Side-chain substitutions in a nanobody against a DUF551 protein

The starting design is a 116-residue nanobody, modelled with all three CDRs and part of its framework against a DUF551 domain-containing protein from Bacteroidales. All structures and binding outcomes here are computed, with no measurements behind them.

Target sequence: MKKNIREAIKEHLYANAFATDPNNPGFVDRFFEHTKAAEWGADWRINSVWHDVKELPENNTWFLAQIGNDCFDTFTMRVESDRWKQWCKGMNIIRWSYIKDLLPNMED

Starting nanobody: EVQLVESGGGLVQPGRSLTLSCAASGFSVRYGNAGWYRQAPGKQRELVAAIGQIHTGYADSVKGRFTISRDNAKNSIYLQMNSLRPEDTALYYCAADDPDRGADYWGQGTQVTVSS

Predicted structure:
């Protein structure tokens, strides 16, 4: 099972750079600060891939659309401002993300 | 050659039903989006119904009365129009996306007239 992002960050910090003595002066403050910075970066990365419906997707690219609450569908289309507005209203799209930005990175 | 051909329009009385068909040739409707649009005289063309891979969507003015569907075996898109009103009178266009070519296609339209 995948852990939530907060749990994953804490495990990483414990396993790698902060496997030092927890009684070290400043350990708790630095651990907390690094955890906060990592959470901010993860939240930023997740939020940065989603676009408001006021932004038009690039023509003929695949995107994932959130339809109302927690429902999703994928689309590719030629986008003109009026067509996009009508499409979002008709399908109840509230935000969207390019599929390419959701794919995992290639690993070495 | 790529074509979208609408059919099923006509003159009907208020309260009746009509089914529009949109037959595609030269490309598949299976993997793209499709929609029905309409344009009444003196008005802008408006989306009536849309169909994606999983979900359908409708203009507020037709919700509960119109249903869009896709038949992949017949490579066709349909619009079932129930409880027709005079305000539904318009030229109805089918549009479909072809992801393989990065293009969208439009039919020439079929007239629907709702009158006593």
């Amino acid at each position: 099972m995948k852990k939530n992002i907060r749990e994953a960050i804490k495990e990483h910090l414990y396993a790698n750079a902060f496997a030092t003595d927890p009684n070290n002066p400043g350990f708790v403050d630095r651990f907390f600060e690094h955890t906060k910075a990592a959470e901010w970066g993860a939240d930023w990365r997740i939020n940065s891939v989603w676009h408001d419906v006021k932004e038009l997707p690039e023509n003929n690219t695949w995107f994932l659309a959130q339809i109302g609450n927690d429902c999703f569908d994928t689309f590719t289309m030629r986008v003109e401002s009026d067509r996009w507005k009508q499409w979002c209203k008709g399908m109840n799209i509230i935000r969207w993300s390019y599929i390419k930005d959701l794919l995992p990175n290639m690993e070495d | 050659e790529v074509q979208l051909v609408e059919s099923g329009g006509g003159l009907v009385q208020p309260g009746r039903s009509l089914t529009l068909s949109c037959a595609a040739s030269g490309f598949s409707v299976r993997y793209g989006n499709a929609g029905w649009y309409r344009q009444a005289p003196g008005k802008q063309r408006e989306l009536v119904a849309a169909i994606g891979q999983i979900h359908t969507g409708y203009a507020d003015s037709v919700k509960g009365r119109f249903t869009i569907s896709r038949d992949n075996a017949k490579n066709s898109i349909y619009l079932q129009m129930n409880s027709l009103r005079p305000e539904d009178t318009a030229l109805y266009y089918c549009a479909a996306d072809d992801p393989d070519r990065g293009a969208d296609y439009w039919g020439q339209g079929t007239q629907v007239t709702v009158s006593s």

Numbering is sequential along each chain and follows no antibody scheme. CDR2 lies against a target strand, where the backbone of binder residues 53 to 55 hydrogen-bonds to Asp73. The binder's Tyr37, Arg45, Leu47, Ala50 and Tyr58 meet the helical stretch from target Arg83 to Met91, and CDR1 reaches between strand and helix. CDR3 rests on the target's loops and forms salt bridges with its Arg78 and Arg83. Each mutant is made from the best design so far, called the parent sequence.

1. The first substitution is His55 to Arg, in CDR2, where the histidine rests against target Ile67 and Cys71. In the modelled complex, the mutant binds about as favorably as the parent sequence, which is retained. Arginine preserves the existing contacts and also leans on target Asp73, but no salt bridge appears despite the opposite charges.

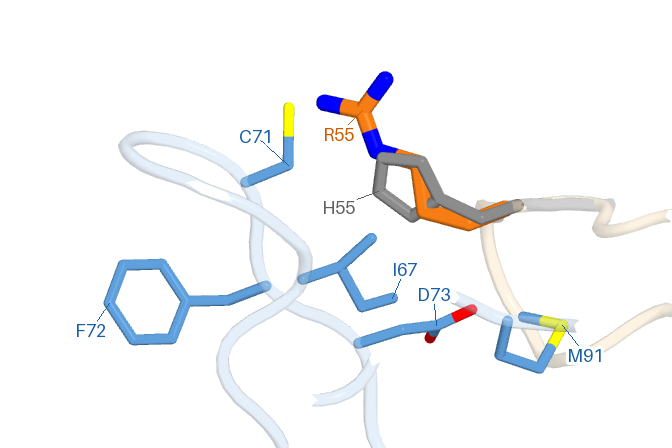
His55 to Arg, with the old side chain gray, the new one orange, and target residues including Ile67, Cys71 and Asp73 blue. Throughout, dashed lines are the polar contacts of just the one model drawn; some don't hold up in repeat predictions, and the text doesn't count them.

2. Asn33 to Ala shortens a CDR1 side chain that touches target Phe75 and Trp87 and hydrogen-bonds to the Thr76 backbone. Predicted affinity turns out higher, and Ala33 is carried forward. Alanine keeps only the Trp87 contact, while binder Asp97 gains a hydrogen bond to the backbone of target Arg78. A methyl group may be cheaper to bury beside aromatic rings than a polar amide.

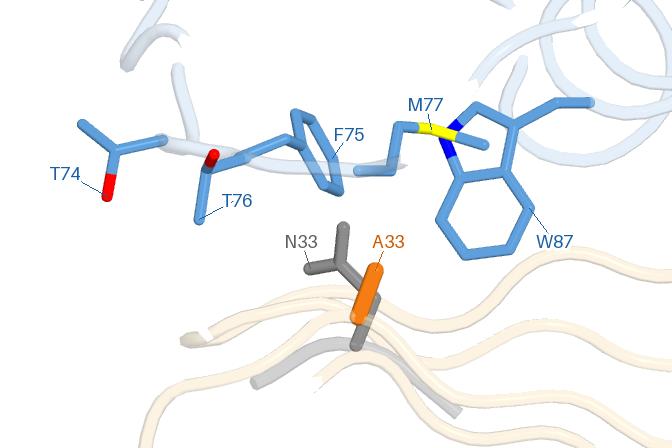
Asn33 to Ala, with target Phe75, Thr76, Met77 and Trp87.

3. This mutant combines Tyr31 to Phe, Gly52 to Ala, Ile54 to Thr and Asp97 to Pro. The first two positions only graze the target, Ile54 lies against its Asp73, and Asp97 engages its Met77, Arg78 and Arg83. Modelled binding weakens, and the mutant is dropped. Phe31 and Ala52 add packing and Thr54 adds a hydrogen bond to Asp73, but proline gives up the aspartate's interactions, and binder Asp104 loses its salt bridge to Arg78. Those losses plausibly outweigh the gains.

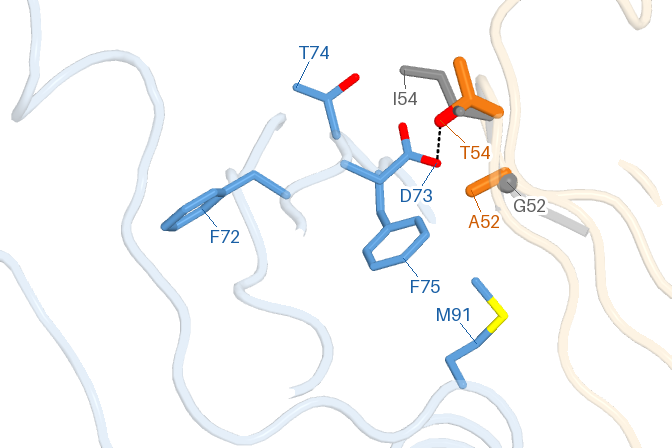
Gly52 to Ala and Ile54 to Thr, with target Asp73, Thr74 and Phe75.

4. Tyr58 to Asn comes with Asp97 to Lys. Tyr58 shares a main-chain hydrogen bond with target Gly90, and Asp97 pairs with target Arg83. The mutant is predicted to bind far less favorably than the parent sequence and is discarded. No reliable arrangement of the complex emerges. Repulsion between lysine and the target's arginines is a reasonable suspect, though it cannot be separated from the change at 58.

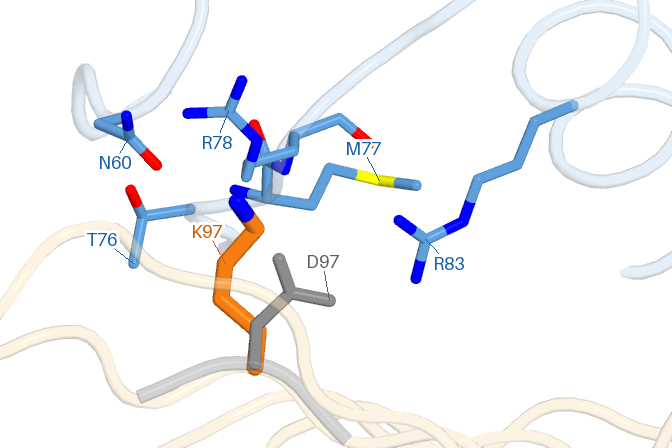
Asp97 to Lys, overlaid on the parent's pose, with target Met77, Arg78 and Arg83.

5. Arg101 to Tyr replaces a CDR3 residue that has no persistent contact with the target. Computed affinity is essentially unchanged, so the parent sequence stands. Tyrosine finds no lasting partner in this loop either, and binder Pro99 slips off target Thr76 at no evident cost.

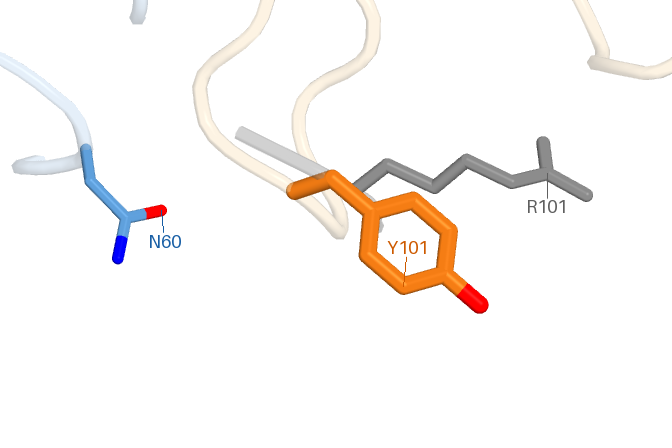
Arg101 to Tyr, with target Asn60.

6. Gly52 to Asp, Ile54 to Trp and Thr56 to Asp are joined by Asp104 to Ile. The CDR2 residues sit by target Asp73, Phe75 and Met91, while Asp104 forms salt bridges with target Arg78 and Arg83. Predicted binding weakens sharply, and nothing is kept. The nanobody cannot be placed with confidence, so crowding and added negative charge near Asp73 are only possible causes.

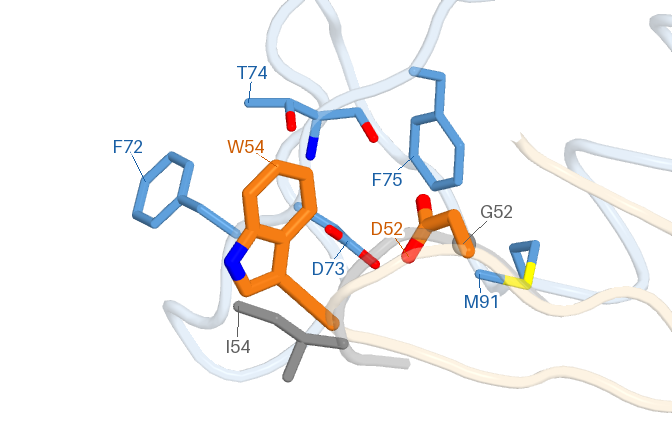
Ile54 to Trp and Gly52 to Asp, overlaid on the parent's pose, with target Asp73, Phe75 and Met91.

7. Gly52 to Val, Gln53 to Asn, Ile54 to Arg and Gly57 to Asp all fall in CDR2. Residues 53 and 54 hold target Asp73 through their backbone, and both glycines brush target Met91. The modelled mutant binds much less favorably than the parent sequence and is set aside. Its position on the target is uncertain. Glycine permits tight turns and close approach, either of which this loop may need.

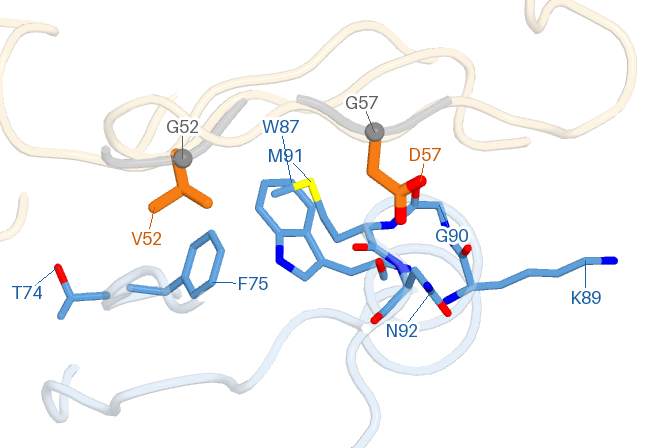
Gly52 to Val and Gly57 to Asp, overlaid on the parent's pose, with target Phe75, Gly90 and Met91.

8. Tyr31 to Asn and Ala33 to Pro accompany Ile54 to Arg and Gly57 to Phe. The original residues lie by target Trp62, Trp87, Asp73 and Gly90, respectively. Expected affinity is far lower, leaving the parent sequence in place. There is no trustworthy complex to inspect, but proline could distort the CDR1 backbone, and phenylalanine may not fit where glycine sits.

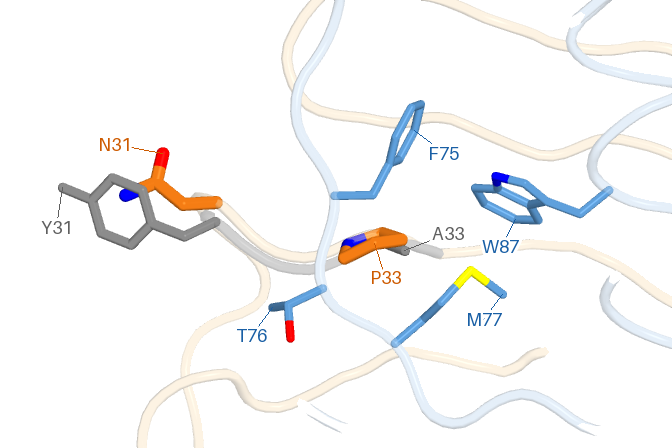
Ala33 to Pro and Tyr31 to Asn, overlaid on the parent's pose, with target Phe75, Met77 and Trp87.

9. Ala50 to Leu is paired with Gln53 to Asn. Ala50 nestles against target Trp87 and Met91, and the Gln53 backbone bonds to target Asp73. Binding weakens in the model, and neither is adopted. Leucine keeps the same neighbors and asparagine adds hydrogen bonds to target Thr74, but binder Leu47 loses its bond to Gln86 and its contact with Trp87. The larger residue at 50 may wedge the framework away from the helix.

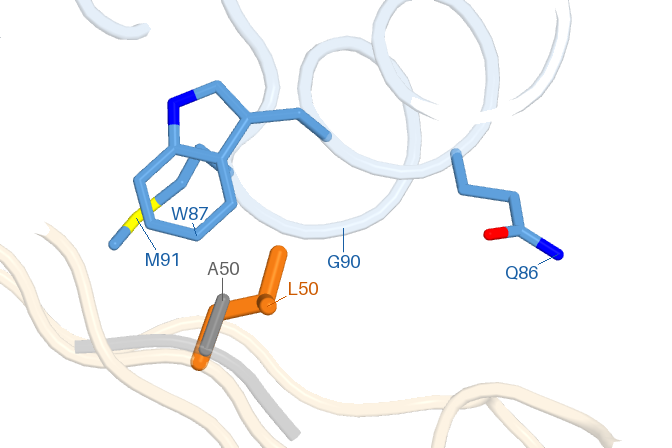
Ala50 to Leu, with target Gln86, Trp87, Gly90 and Met91.

10. Here Tyr31 to Gly and Asp104 to Leu are combined with His55 to Arg and Arg101 to Tyr. Tyr31 skims target Trp62, Asp104 pairs with target Arg78 and Arg83, His55 touches target Ile67 and Cys71, and Arg101 has no regular partner. This mutant is predicted to bind more favorably and becomes the parent sequence. Leu104 lies against both target arginines, Arg55 again reaches Asp73, and binder Gln53 gains contact with Trp62 and a hydrogen bond to Thr74. The substitutions at 55 and 101 are each neutral when tried alone, which points to Gly31, Leu104 or a joint effect. Arginine's hydrocarbon stem can make a good partner for leucine.

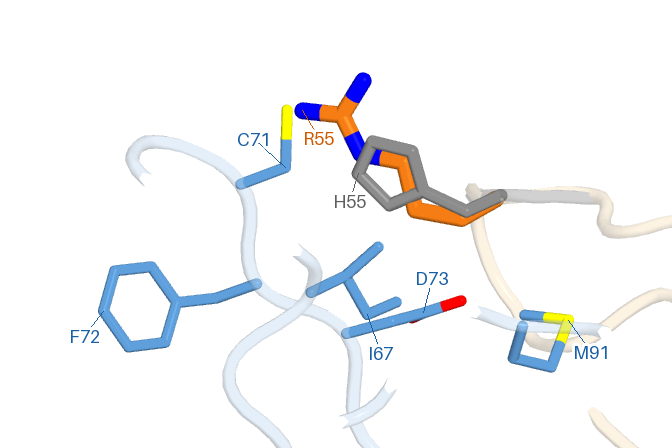
His55 to Arg, with target Ile67, Cys71 and Asp73.

11. The substitutions are Ala34 to Phe, Ile54 to His, Arg55 to Val and Thr56 to Leu. Ala34 and Thr56 lightly touch target Trp87 and Met91, respectively, while the backbone at 54 and 55 bonds to target Asp73. Predicted affinity turns out much lower, and the mutant is dropped. No convincing binding mode is found. Valine may be too short to replace arginine's packing, and a ring at 34 could disturb the nanobody's own fold.

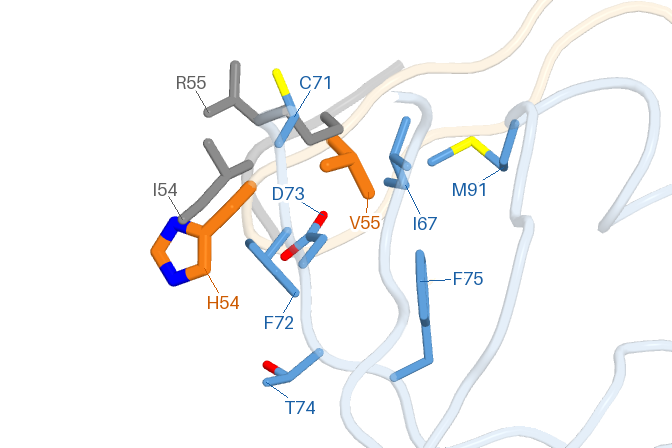
Arg55 to Val and Ile54 to His, overlaid on the parent's pose, with target Ile67, Cys71 and Asp73.

12. Gly52 to Asn, Gly57 to Glu and Tyr58 to Gly come with Leu104 to Ile. The glycines lie near target Met91, Tyr58 bonds to target Gly90, and Leu104 rests on the target's arginines. Computed binding weakens greatly, so the parent sequence stays. The complex is too uncertain to read, although moving glycines around could well reshape CDR2.

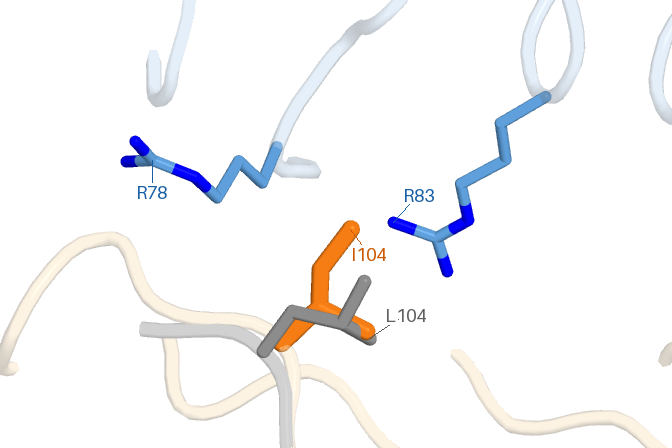
Leu104 to Ile, overlaid on the parent's pose, with target Arg78 and Arg83.

13. This mutant carries Ala33 to Val, Gly52 to Gln, Arg55 to Thr and Thr56 to Lys. Ala33 contacts target Trp87, Arg55 covers target Ile67, Cys71 and Asp73, and the other two make glancing contacts. It is expected to bind far less favorably than the parent sequence and is discarded. No dependable placement results. Every mutant with a side chain at 52 has fared worse, suggesting little room there, though none changes that position alone.

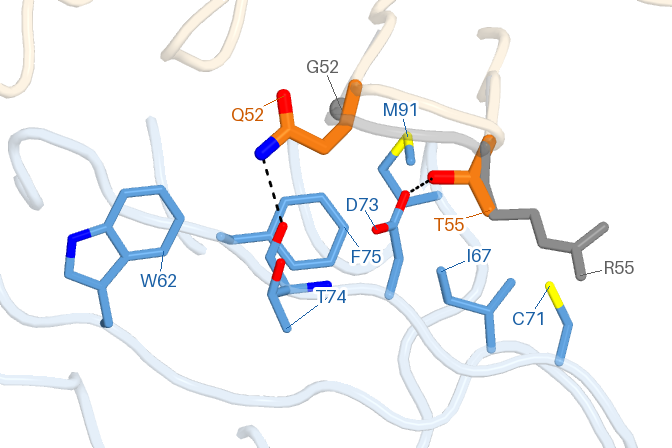
Arg55 to Thr and Gly52 to Gln, with target Ile67, Cys71, Asp73 and Phe75.

14. Gly32 to Ala in CDR1 and Ala103 to Pro in CDR3 alter residues with no sustained target contact. Modelled affinity is higher, and both enter the parent sequence. Ala32 stays off the target and Pro103 just grazes its Arg78, but other contacts shift. Binder Ala33 reaches Met77, Gln53 meets Asp73 and moves its hydrogen bond to the Thr74 backbone, and Leu104 leaves Arg78. Both substitutions restrict backbone freedom, so they may hold the loops in a shape that suits the target.

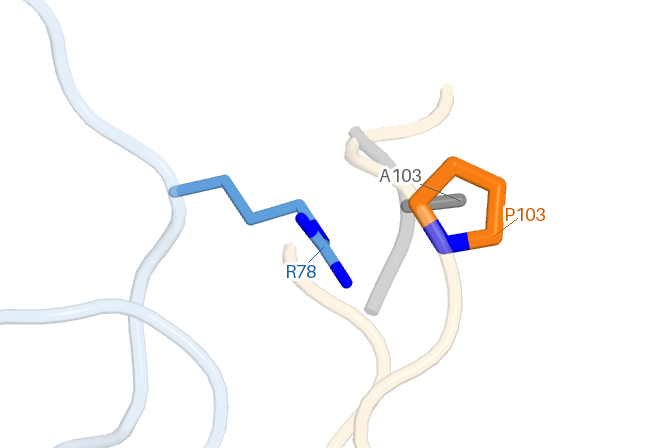
Ala103 to Pro, with target Arg78.

15. Gly31 to Val, Ala50 to Tyr, Gly57 to Ile and Tyr58 to Thr are made together. Gly31 is near target Trp62, and the rest face the target helix around Trp87, Gly90 and Met91. Predicted binding falls steeply, and none is carried forward. The model offers no settled complex, but tyrosine at 50 could cause the same crowding suspected for leucine.

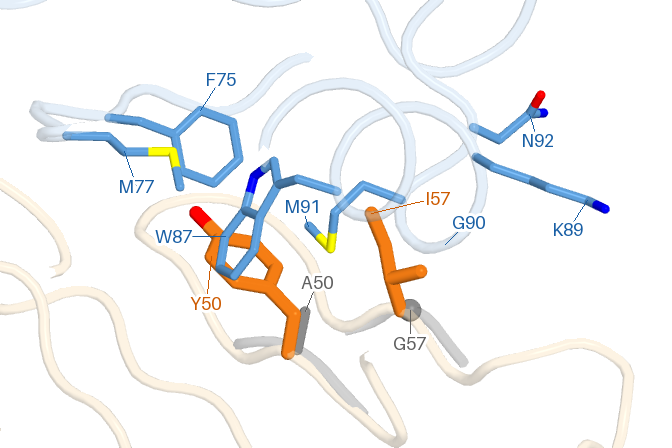
Ala50 to Tyr and Gly57 to Ile, overlaid on the parent's pose, with target Trp87, Gly90 and Met91.

16. Ile54 to Arg is paired with Tyr101 to Arg. Ile54 bonds to target Asp73 through its backbone. In the current parent sequence, Tyr101 lies against target Asn60, Thr61, Trp62 and Thr76, and its backbone bonds to Arg78. The modelled mutant binds far less favorably and is set aside. Arg54 keeps the backbone bond, but Arg101 holds none of the tyrosine's contacts, and binder Ala33, Gln53 and Gly102 also lose interactions. Losing the ring is the likelier cause, though Arg54 may contribute. Tyrosine, neutral in mutant 5, seems to matter once the loop presents it to the target.

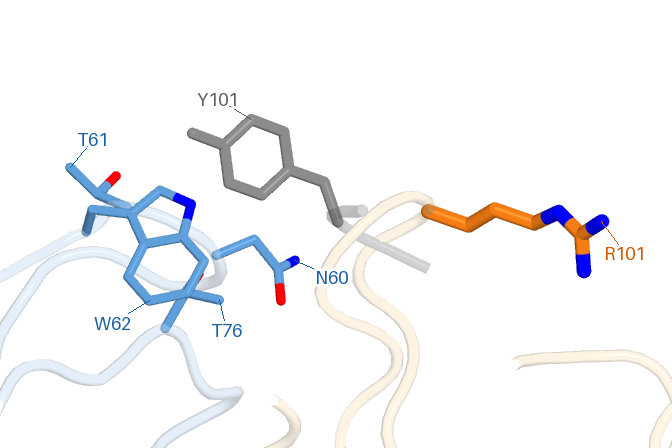
Tyr101 to Arg, with target Asn60, Thr61, Trp62 and Thr76.

17. Arg55 to His and Leu104 to Asp restore two starting residues. Arg55 touches target Ile67, Cys71 and Asp73, and Leu104 touches target Arg83. Computed affinity is much lower, so the parent sequence is retained. Histidine keeps the backbone bond to Asp73 but no longer lies against it, and aspartate fails to recover its salt bridges. Binder Gln53 and Tyr101 lose contacts too. The altered CDR3 may no longer aim an aspartate at the arginines, but the two effects cannot be separated.

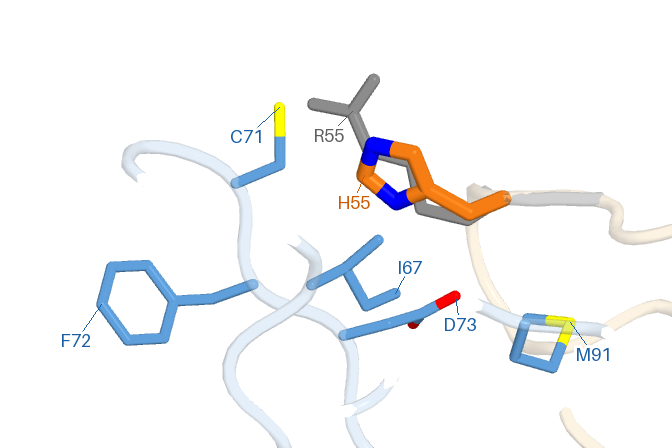
Arg55 to His, with target Ile67, Cys71 and Asp73.

The best design overall is mutant 14, which carries Gly31, Ala32, Ala33, Arg55, Tyr101, Pro103 and Leu104. It is predicted to bind far better than the starting design, with moderate confidence in the modelled interface.

Final nanobody: EVQLVESGGGLVQPGRSLTLSCAASGFSVRGAAAGWYRQAPGKQRELVAAIGQIRTGYADSVKGRFTISRDNAKNSIYLQMNSLRPEDTALYYCAADDPDYGPLYWGQGTQVTVSS

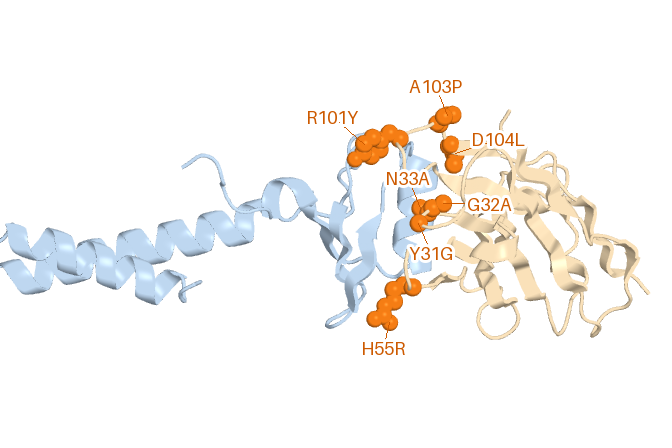
The whole final complex, with the target pale blue, the binder pale orange, and side chains that differ from the start as orange spheres.

The predictions favor a binder whose backbone at 53 to 55 holds target Asp73, with Gln53 reaching Trp62 and Thr74 and Arg55 lying over Ile67 and Cys71. They favor small nonpolar residues at binder positions 33 and 50 against target Trp87, while the binder's Tyr37, Leu47 and Tyr58 keep their hydrogen bonds to the helix. In CDR3, the preferred combination is an acidic residue at 97 paired with target Arg83, an aromatic ring at 101 by target Trp62, proline at 103 and leucine at 104. Only the gain from Ala33 is isolated by a single substitution.

The predictions argue against bulk at 50, replacing Gly52, giving up Asp97, and rewriting residues 56 to 58, although each warning comes from combined substitutions. On this target, small residues in close quarters and well-positioned loops appear to count for more than extra hydrogen bonds or charges.